The target is a protein-tyrosine-phosphatase from Lactobacillales: MIVHPERNAHFREDPNHLLPFLDMGCLAQLTAPSYVGVFGKDIQKTAKTMVKHNLVQMAASDAHGVSKRTFYLKECYKQIGKDFGKEKVVQMKQVAKDLINGDEISYPVYEEVKKKKFGLF

The starting design is a minibinder of 79 residues: SEKERFEEEYEELAEQKREKGGNPELALKLFELMDEIDESEELSEEEKRRFFRRLFRLAKEMARAYRRARRERRRRRNQ

Co-folded model of the target and the binder:
């Protein structure tokens, strides 16, 4: 339902701005090119943070035209597996499967992104 | 102008929140408005930040209303 929140400047500034939407039962999907760096490092960093904290529940390959359904999506999940483990990948793929099948979707527990205090700043 | 249109959309969402509380459909409309504002070329960055603060506050109010309504439905079913 919510698509590519990592590409919105305000959600990049503070990913916790997604929390009220998730609290209301919205799903959020990452676009796979964001995770692999197609749109630059700032968007990639945000995508990784959102996956780490379960602020996005699945990945999608493309929102427009005939999807190259496997190209970025495979690489995205491969990198998520390296970053956060195979279980995260299995969970995200299960959400996508449940959505396609019209099954009840089990939401992973999402977490607030904790803001670090800088020592001197 | 886009600013006037965004203001009208905000007021409509606020009205619907007062009538229905929070729900996923209303939350999605709010997100879409935030996305349109982020992409606007007519608004200054300061105007975008002002809109975003108002919209995020509304999102939090919707989420609070949504959770309250869920608790009330659960409680009444158990009676």
């Amino acid at each position: 339902m919510i698509v590519h929140p990592e590409r919105n400047a305000h959600f990049r500034e503070d990913p916790n701005h997604l929390l009220p939407f998730l609290d209301m039962g919205c799903l959020a999907q990452l676009t796979a090119p964001s995770y692999v760096g197609v749109f630059g490092k700032d968007i990639q960093k945000t995508a990784k943070t959102m996956v780490k904290h379960n602020l996005v529940q699945m990945a999608a390959s493309d929102a427009h035209g005939v999807s190259k359904r496997t190209f970025y999506l495979k690489e995205c999940y491969k990198q998520i597996g390296k970053d956060f483990g195979k279980e995260k990948v299995v969970q995200m793929k299960q959400v996508a499967k449940d959505l396609i099948n019209g099954d009840e979707i089990s939401y992973p527990v999402y977490e607030e992104v904790k803001k670090k205090k800088f020592g001197l700043f | 102008s886009e600013k006037e249109r965004f203001e009208e959309e905000y007021e409509e969402l606020a009205e619907q929140k007062r009538e229905k509380g929070g729900n996923p459909e209303l939350a999605l409309k709010l997100f879409e408005l935030m996305d349109e504002i982020d992409e606007s070329e007519e608004l200054s960055e300061e105007e975008k930040r002002r809109f975003f603060r108002r919209l995020f506050r509304l999102a939090k109010e919707m989420a609070r209303a949504y959770r309250r309504a869920r608790r009330e439905r659960r409680r009444r079913r158990n009676q």

The site lies at the beginning of the target sequence. It runs from a loop (M1 to H4), through a largely polar stretch around N8 and H10, to a helical surface bearing H17, P20, F21, D23 and M24, and ends in a loop at G25 and C26.

The binder meets it with two helices. On helix 2, A27, L28, L30, F31 and M34 cover the target's nonpolar side chains, and D38 hydrogen-bonds to the backbone of target A9. On helix 3, F52 and F56 lie against target histidines, while A59, M62, A63 and Y66 face the target surface from P20 to M24. All structures and binding outcomes here are computed predictions, not measurements.

## Step 1: P24L, F52Y and M62Y

Binder P24 only grazes target M24 and C26, F52 rests against target H10 and H17, and M62 lies on target M24. Together, P24L, F52Y and M62Y are predicted to weaken binding greatly, so the starting design stays.

L24 reaches target C26, Y52 adds a hydrogen bond to target H17, and Y62 stays on target M24, which binder A63 no longer touches. The bulkier Y62 may displace its neighbour, but the loss cannot be assigned to any one change.

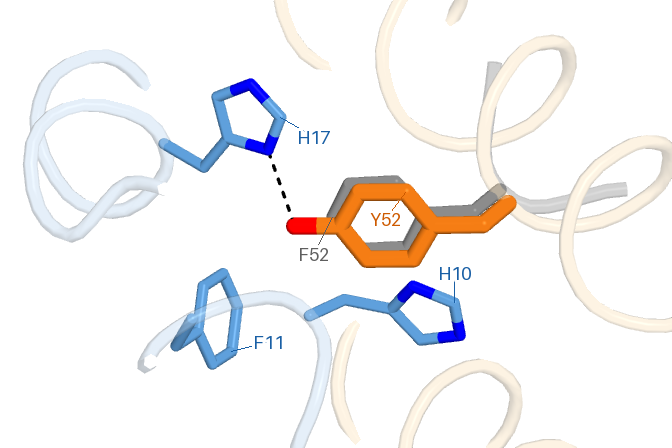
F52Y, with the old side chain in gray, the new one in orange, and target H10, F11 and H17 in blue. Dashes in these pictures mark polar contacts in a single prediction; a bond that most other predictions lack is treated as absent in the text.

## Step 2: P24Y

P24Y puts a large aromatic ring where proline brushes target M24 and C26. Its predicted binding is probably indistinguishable from that of the best design so far, and proline stays.

Y24 lies against target G25 and C26 and hydrogen-bonds to the backbone of target M1. These added contacts may only repay the cost of holding a large side chain in place.

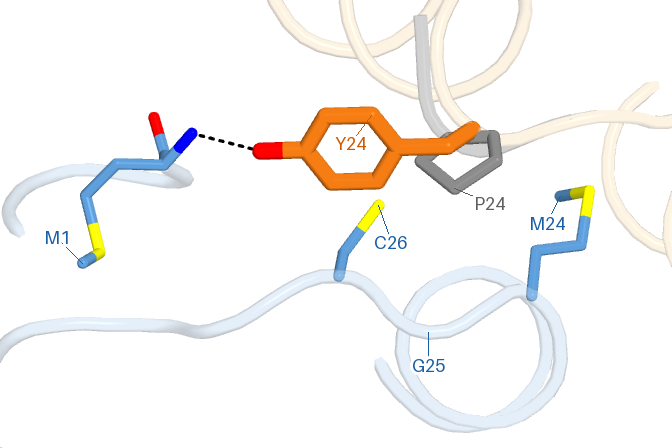
P24Y beside target M1, M24, G25 and C26.

## Step 3: D38E

The D38E variant lengthens an acidic side chain that touches target N8 and A9 and bonds to the A9 backbone. It is modelled as neither a stronger nor a weaker binder and is set aside.

E38 keeps the backbone bond and adds a hydrogen bond to target N8, but it no longer nestles against target A9, and binder A63 loses target M24. The gains and losses plausibly cancel.

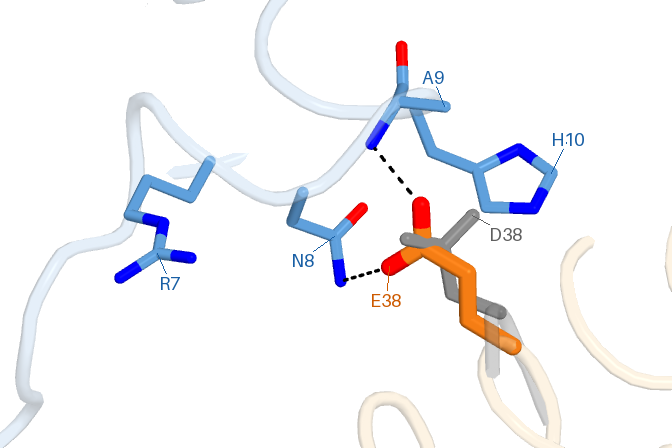
D38E with target R7, N8, A9 and H10.

## Step 4: R49Y

Binder R49, on helix 3, makes only glancing contact with target H10. R49Y has no appreciable effect on predicted binding and is not kept.

The tyrosine skims that histidine just as lightly. This position probably sits too far out for either side chain to contribute much.

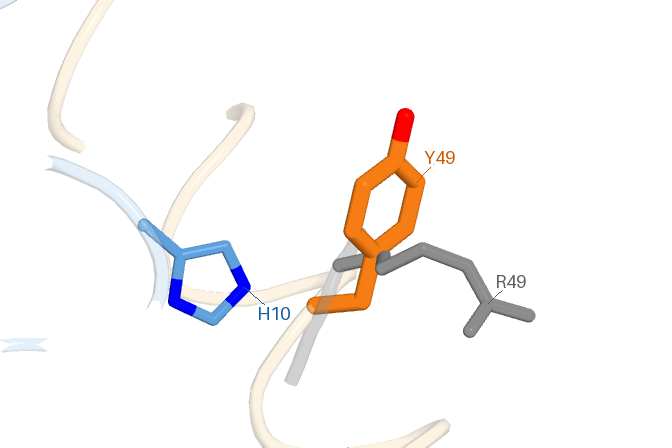
R49Y near target H10.

## Step 5: F56W

F56W enlarges the ring that sits against target H17 and P20. The prediction puts it about level with the best design so far, so phenylalanine remains.

Tryptophan touches the same target residues. Its extra surface seems to find nothing new to hold.

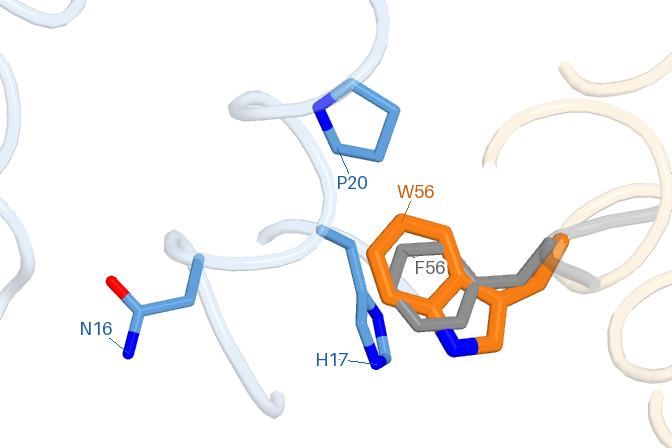
F56W with target N16, H17 and P20.

## Step 6: F31H, R49M and F52L

This variant combines F31H, R49M and F52L. F31 sits among target I2, P5, F11 and F21, R49 grazes target H10, and F52 leans on target H10 and H17. The variant is predicted to be a much weaker binder and is discarded.

H31 loses target P5, L52 loses target H17, and M49 only brushes target E13. Binder D38 also lies less closely on target N8, and A63 leaves target M24. A polar histidine in a hydrophobic cluster is a reasonable suspect, though this step does not isolate it.

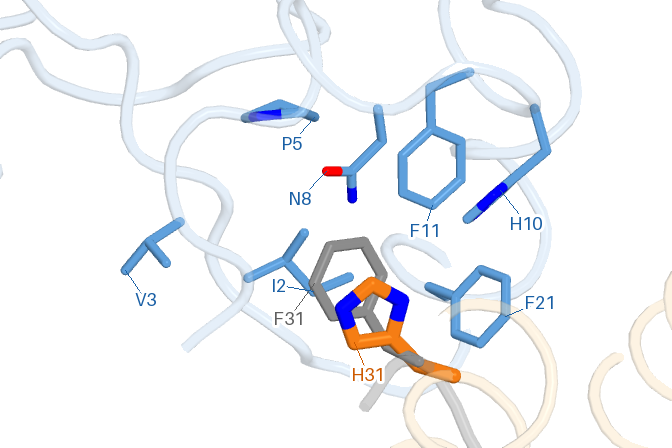
F31H among target residues including I2, P5, F11 and F21.

## Step 7: A59F

The methyl group of binder A59 rests on target F21. A59F sharply weakens predicted binding, and alanine stays.

The variant cannot be placed reliably on the target, so there are no new contacts to read. A rigid aromatic ring may be more than this space can take.

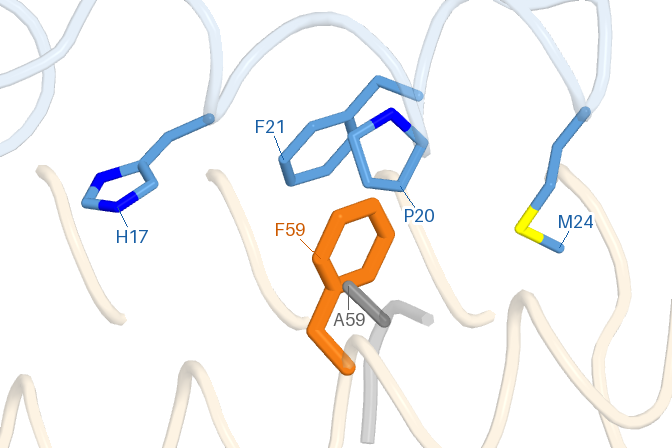
A59F with target H17, P20, F21 and M24.

## Step 8: P24Q

P24Q replaces the proline that skims target M24 and C26 with a flexible, polar residue. It is predicted to bind more tightly than the best design so far and is carried forward.

Q24 settles against target G25 and C26, and binder A27 gains contact with target F21. Tyrosine reached the same loop without benefit, so touching it is not the whole explanation. The slimmer glutamine may let this end of helix 2 seat better.

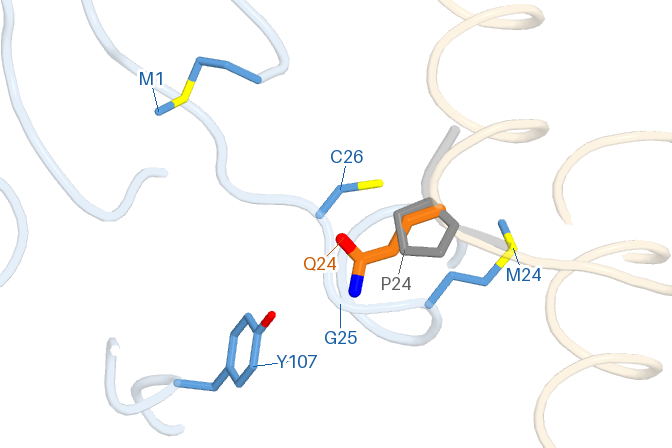
P24Q with target M1, M24, G25, C26 and Y107.

## Step 9: N23W

The N23W variant, built on the design carrying Q24, alters a binder loop residue that hardly reaches target M24. It is computed to be the weaker binder and is dropped.

W23 engages target M24 no better. Binder F52 picks up target H17, while A63 loses target M24. The bulky ring may shift the binder slightly, but the contacts give no clear cause.

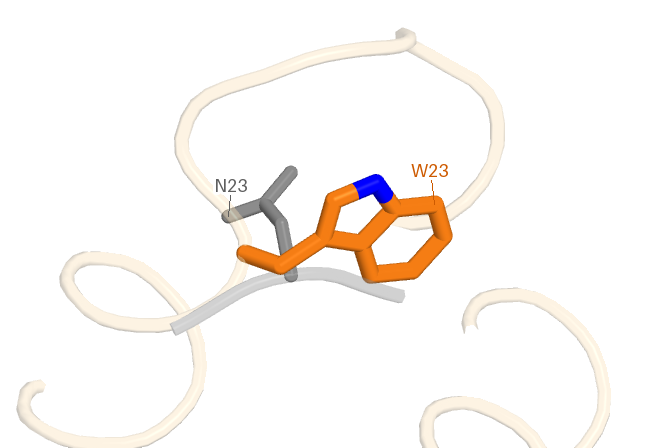
N23W, with no target residue close enough to be drawn.

## Step 10: F31Y

In the best design so far, binder F31 contacts target I2 and F11. F31Y leaves predicted binding essentially unchanged and is not adopted.

Y31 keeps both partners, touches target F21 and hydrogen-bonds to the backbone of target V3, while binder A27 loses target F21. A hydroxyl must shed water to enter an interface, which may offset the new bond.

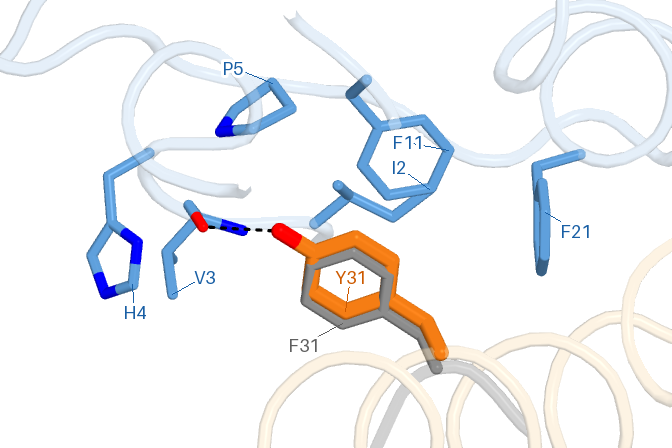
F31Y among target I2, V3, H4, P5, F11 and F21.

## Step 11: A27S

A27S adds a hydroxyl to the small residue tucked against target F21 and M24. Its expected affinity is hard to distinguish from that of the best design so far, so alanine is retained.

Serine holds the same contacts, and binder L28 gains target I2. Serine is probably small enough to fit much as alanine does.

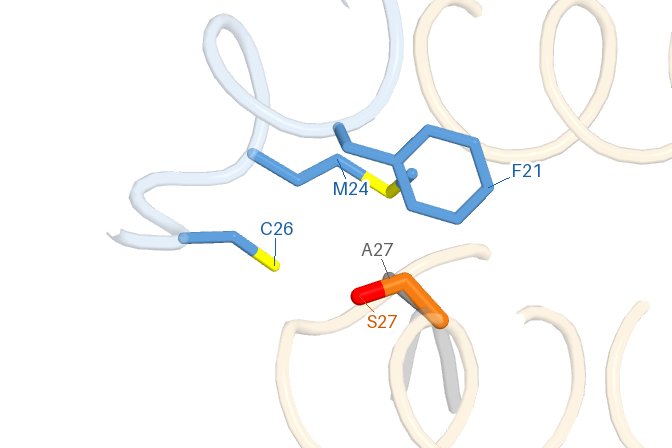
A27S beside target F21, M24 and C26.

## Step 12: L28F

The L28F variant places a ring where leucine touches target M1 and C26. In the prediction it binds neither more nor less strongly, and leucine stays.

F28 keeps target M1 but gives up target C26. This position, facing the end of the target chain, appears to tolerate either hydrophobic shape.

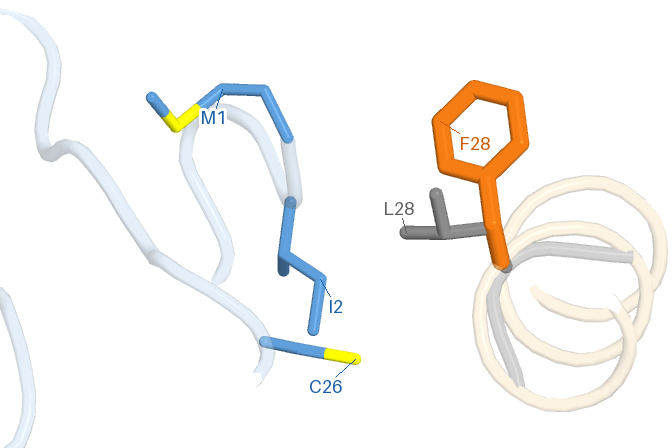
L28F with target M1, I2 and C26.

## Step 13: A27M, D38A and F52V

Binder A27 lies against target F21 and M24, D38 against target N8, and F52 against target H10. Combining A27M, D38A and F52V greatly weakens predicted binding, and none is kept.

M27 extends to target P20, A38 only grazes target N8 and H10, and V52 still meets target H10. Elsewhere, Q24 loses target G25, M62 loses target M24, and Y66 loses target D23. Methionine may wedge the surfaces apart while alanine removes a polar anchor, but their effects cannot be separated from each other or from F52V.

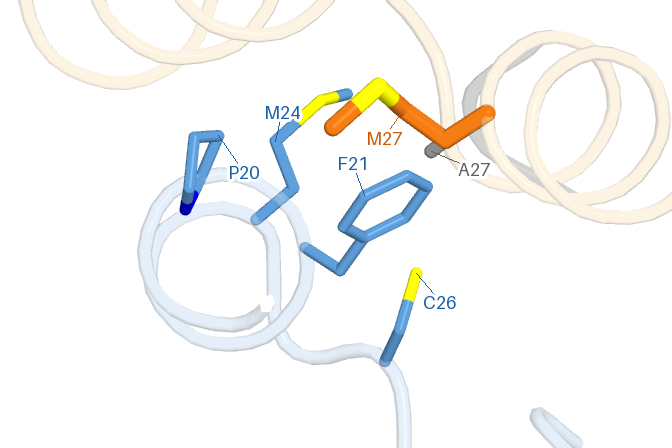
A27M with target P20, F21, M24 and C26.

## Step 14: F56Q

F56Q swaps an aromatic ring, now lying against target H10, F11 and H17, for an amide. The modelled binding is tighter than that of the best design so far, and Q56 is carried forward alongside Q24.

Glutamine stays against both target histidines and hydrogen-bonds to H10 and to the backbone of H17. Binder M34 gains target H10, although A27 loses target F21 and A59 loses target P20. Since a larger ring made no difference here, this patch probably rewards hydrogen bonding more than aromatic surface.

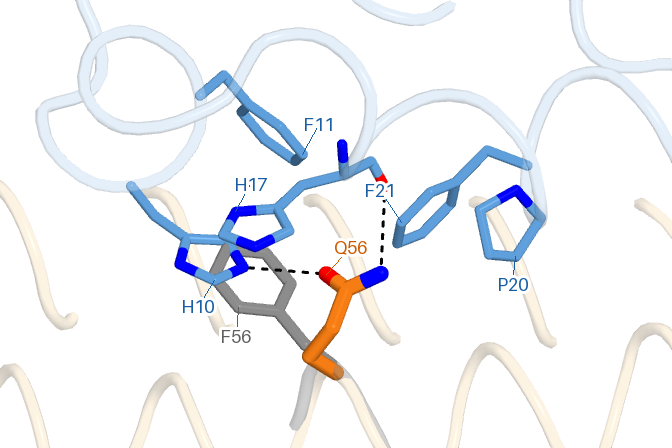
F56Q with target H10, F11, H17, P20 and F21.

## Step 15: E8R, D35Q and A59L

This variant adds E8R, D35Q and A59L. Binder E8, on helix 1, has no lasting contact with the target, D35 brushes target H4 and N8, and A59 rests on target F21. The variant is predicted to be the stronger binder, and all three changes are carried forward.

Q35 hydrogen-bonds to target N8 and the backbone of target V3, L59 spans target P20 and F21, and binder R8 remains unengaged. Binder Q24 gains a hydrogen bond to the backbone of target M24, A27 regains target F21, L28 trades target C26 for I2, and Y66 loses target D23.

Glutamine reaches farther than aspartate and can donate hydrogen bonds, while leucine may fill a space that phenylalanine could not fit. Both are plausible contributors, but no change here is tested alone.

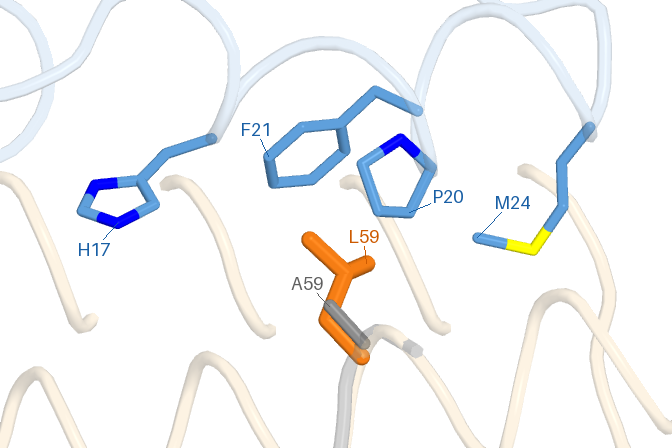
A59L with target H17, P20, F21 and M24.

## Step 16: D38R, A63P and Y66F

Binder D38 touches target N8 and bonds to the backbone of target A9, A63 meets target P20 and M24, and Y66 lies on target M24. Together, D38R, A63P and Y66F weaken predicted binding by a wide margin and are discarded.

R38 lies along target R7 and N8 without the backbone bond, P63 adds target D23, and F66 stays on target M24. Binder Q24 and L28 gain contacts, but L30 leaves target F21, the M34 backbone loses its hydrogen bond to target N8, and R67 loses its salt bridge with target D23. Proline may distort helix 3, and arginine brings a positive charge next to target R7. Either could contribute to the loss.

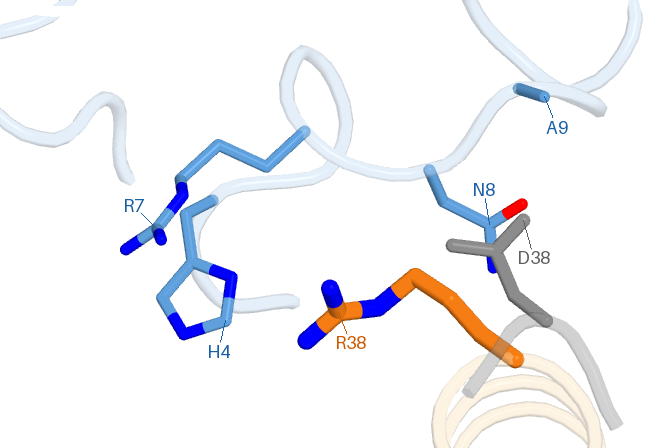
D38R with target H4, R7, N8 and A9.

## Step 17: R67A

R67A removes the binder side chain that forms a salt bridge with target D23. Predicted binding is probably no different from that of the best design so far, and arginine stays.

A67 makes no persistent contact with the target. The bridge therefore seems to be worth little, as is common for charge pairs exposed to water.

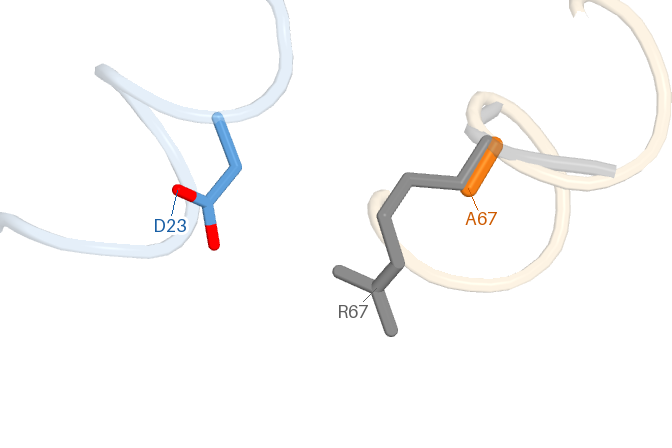
R67A near target D23.

## The resulting design

The best design overall comes from step 15 and carries E8R, P24Q, D35Q, F56Q and A59L. It is predicted to bind far better than the starting design, and its interface is modelled with confidence.

Its sequence is: SEKERFEREYEELAEQKREKGGNQELALKLFELMQEIDESEELSEEEKRRFFRRLQRLLKEMARAYRRARRERRRRRNQ

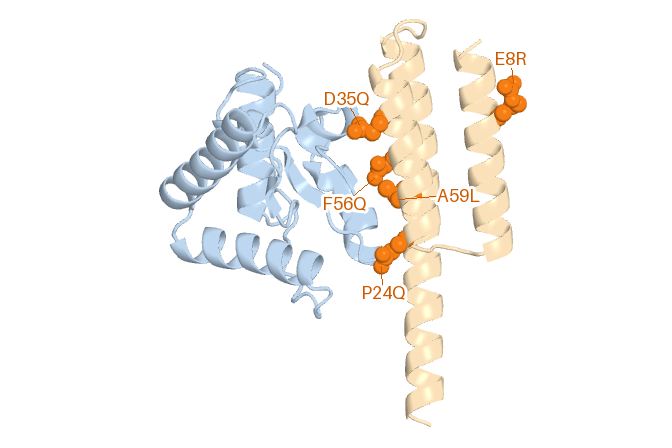
The final complex, with the target in pale blue, the binder in pale orange, and side chains that differ from the start as orange spheres.

## What this target wants from a binder

The predictions favor a hydrophobic centre bordered by hydrogen bonds. Binder position 31 suits phenylalanine or tyrosine, set against target I2, F11 and F21. The target surface formed by P20, F21 and M24 is covered by small residues at binder positions 27 and 63, leucines at 30 and 59, and M62 and Y66. Binder L28 covers the start of the target chain, and M34 and F52 lie against target H10.

Around that centre, the predictions favor glutamine: at binder position 24 beside the target's G25 and C26, at 56 against target H10 and H17, and at 35 reaching target V3 and N8. The first two are supported by single changes, whereas Q35 and L59 are supported only as part of a group. At binder position 38, either acidic residue keeps the bond to the backbone of target A9.

The predictions disfavor phenylalanine at binder position 59 and tryptophan at 23. Histidine at 31, methionine at 27, tyrosine at 62, proline at 63, smaller side chains at 52 and loss of the acid at 38 also call for caution, though each appears only in combination. Larger rings at 28 and 56 bring no predicted gain, and the salt bridge from 67 appears dispensable.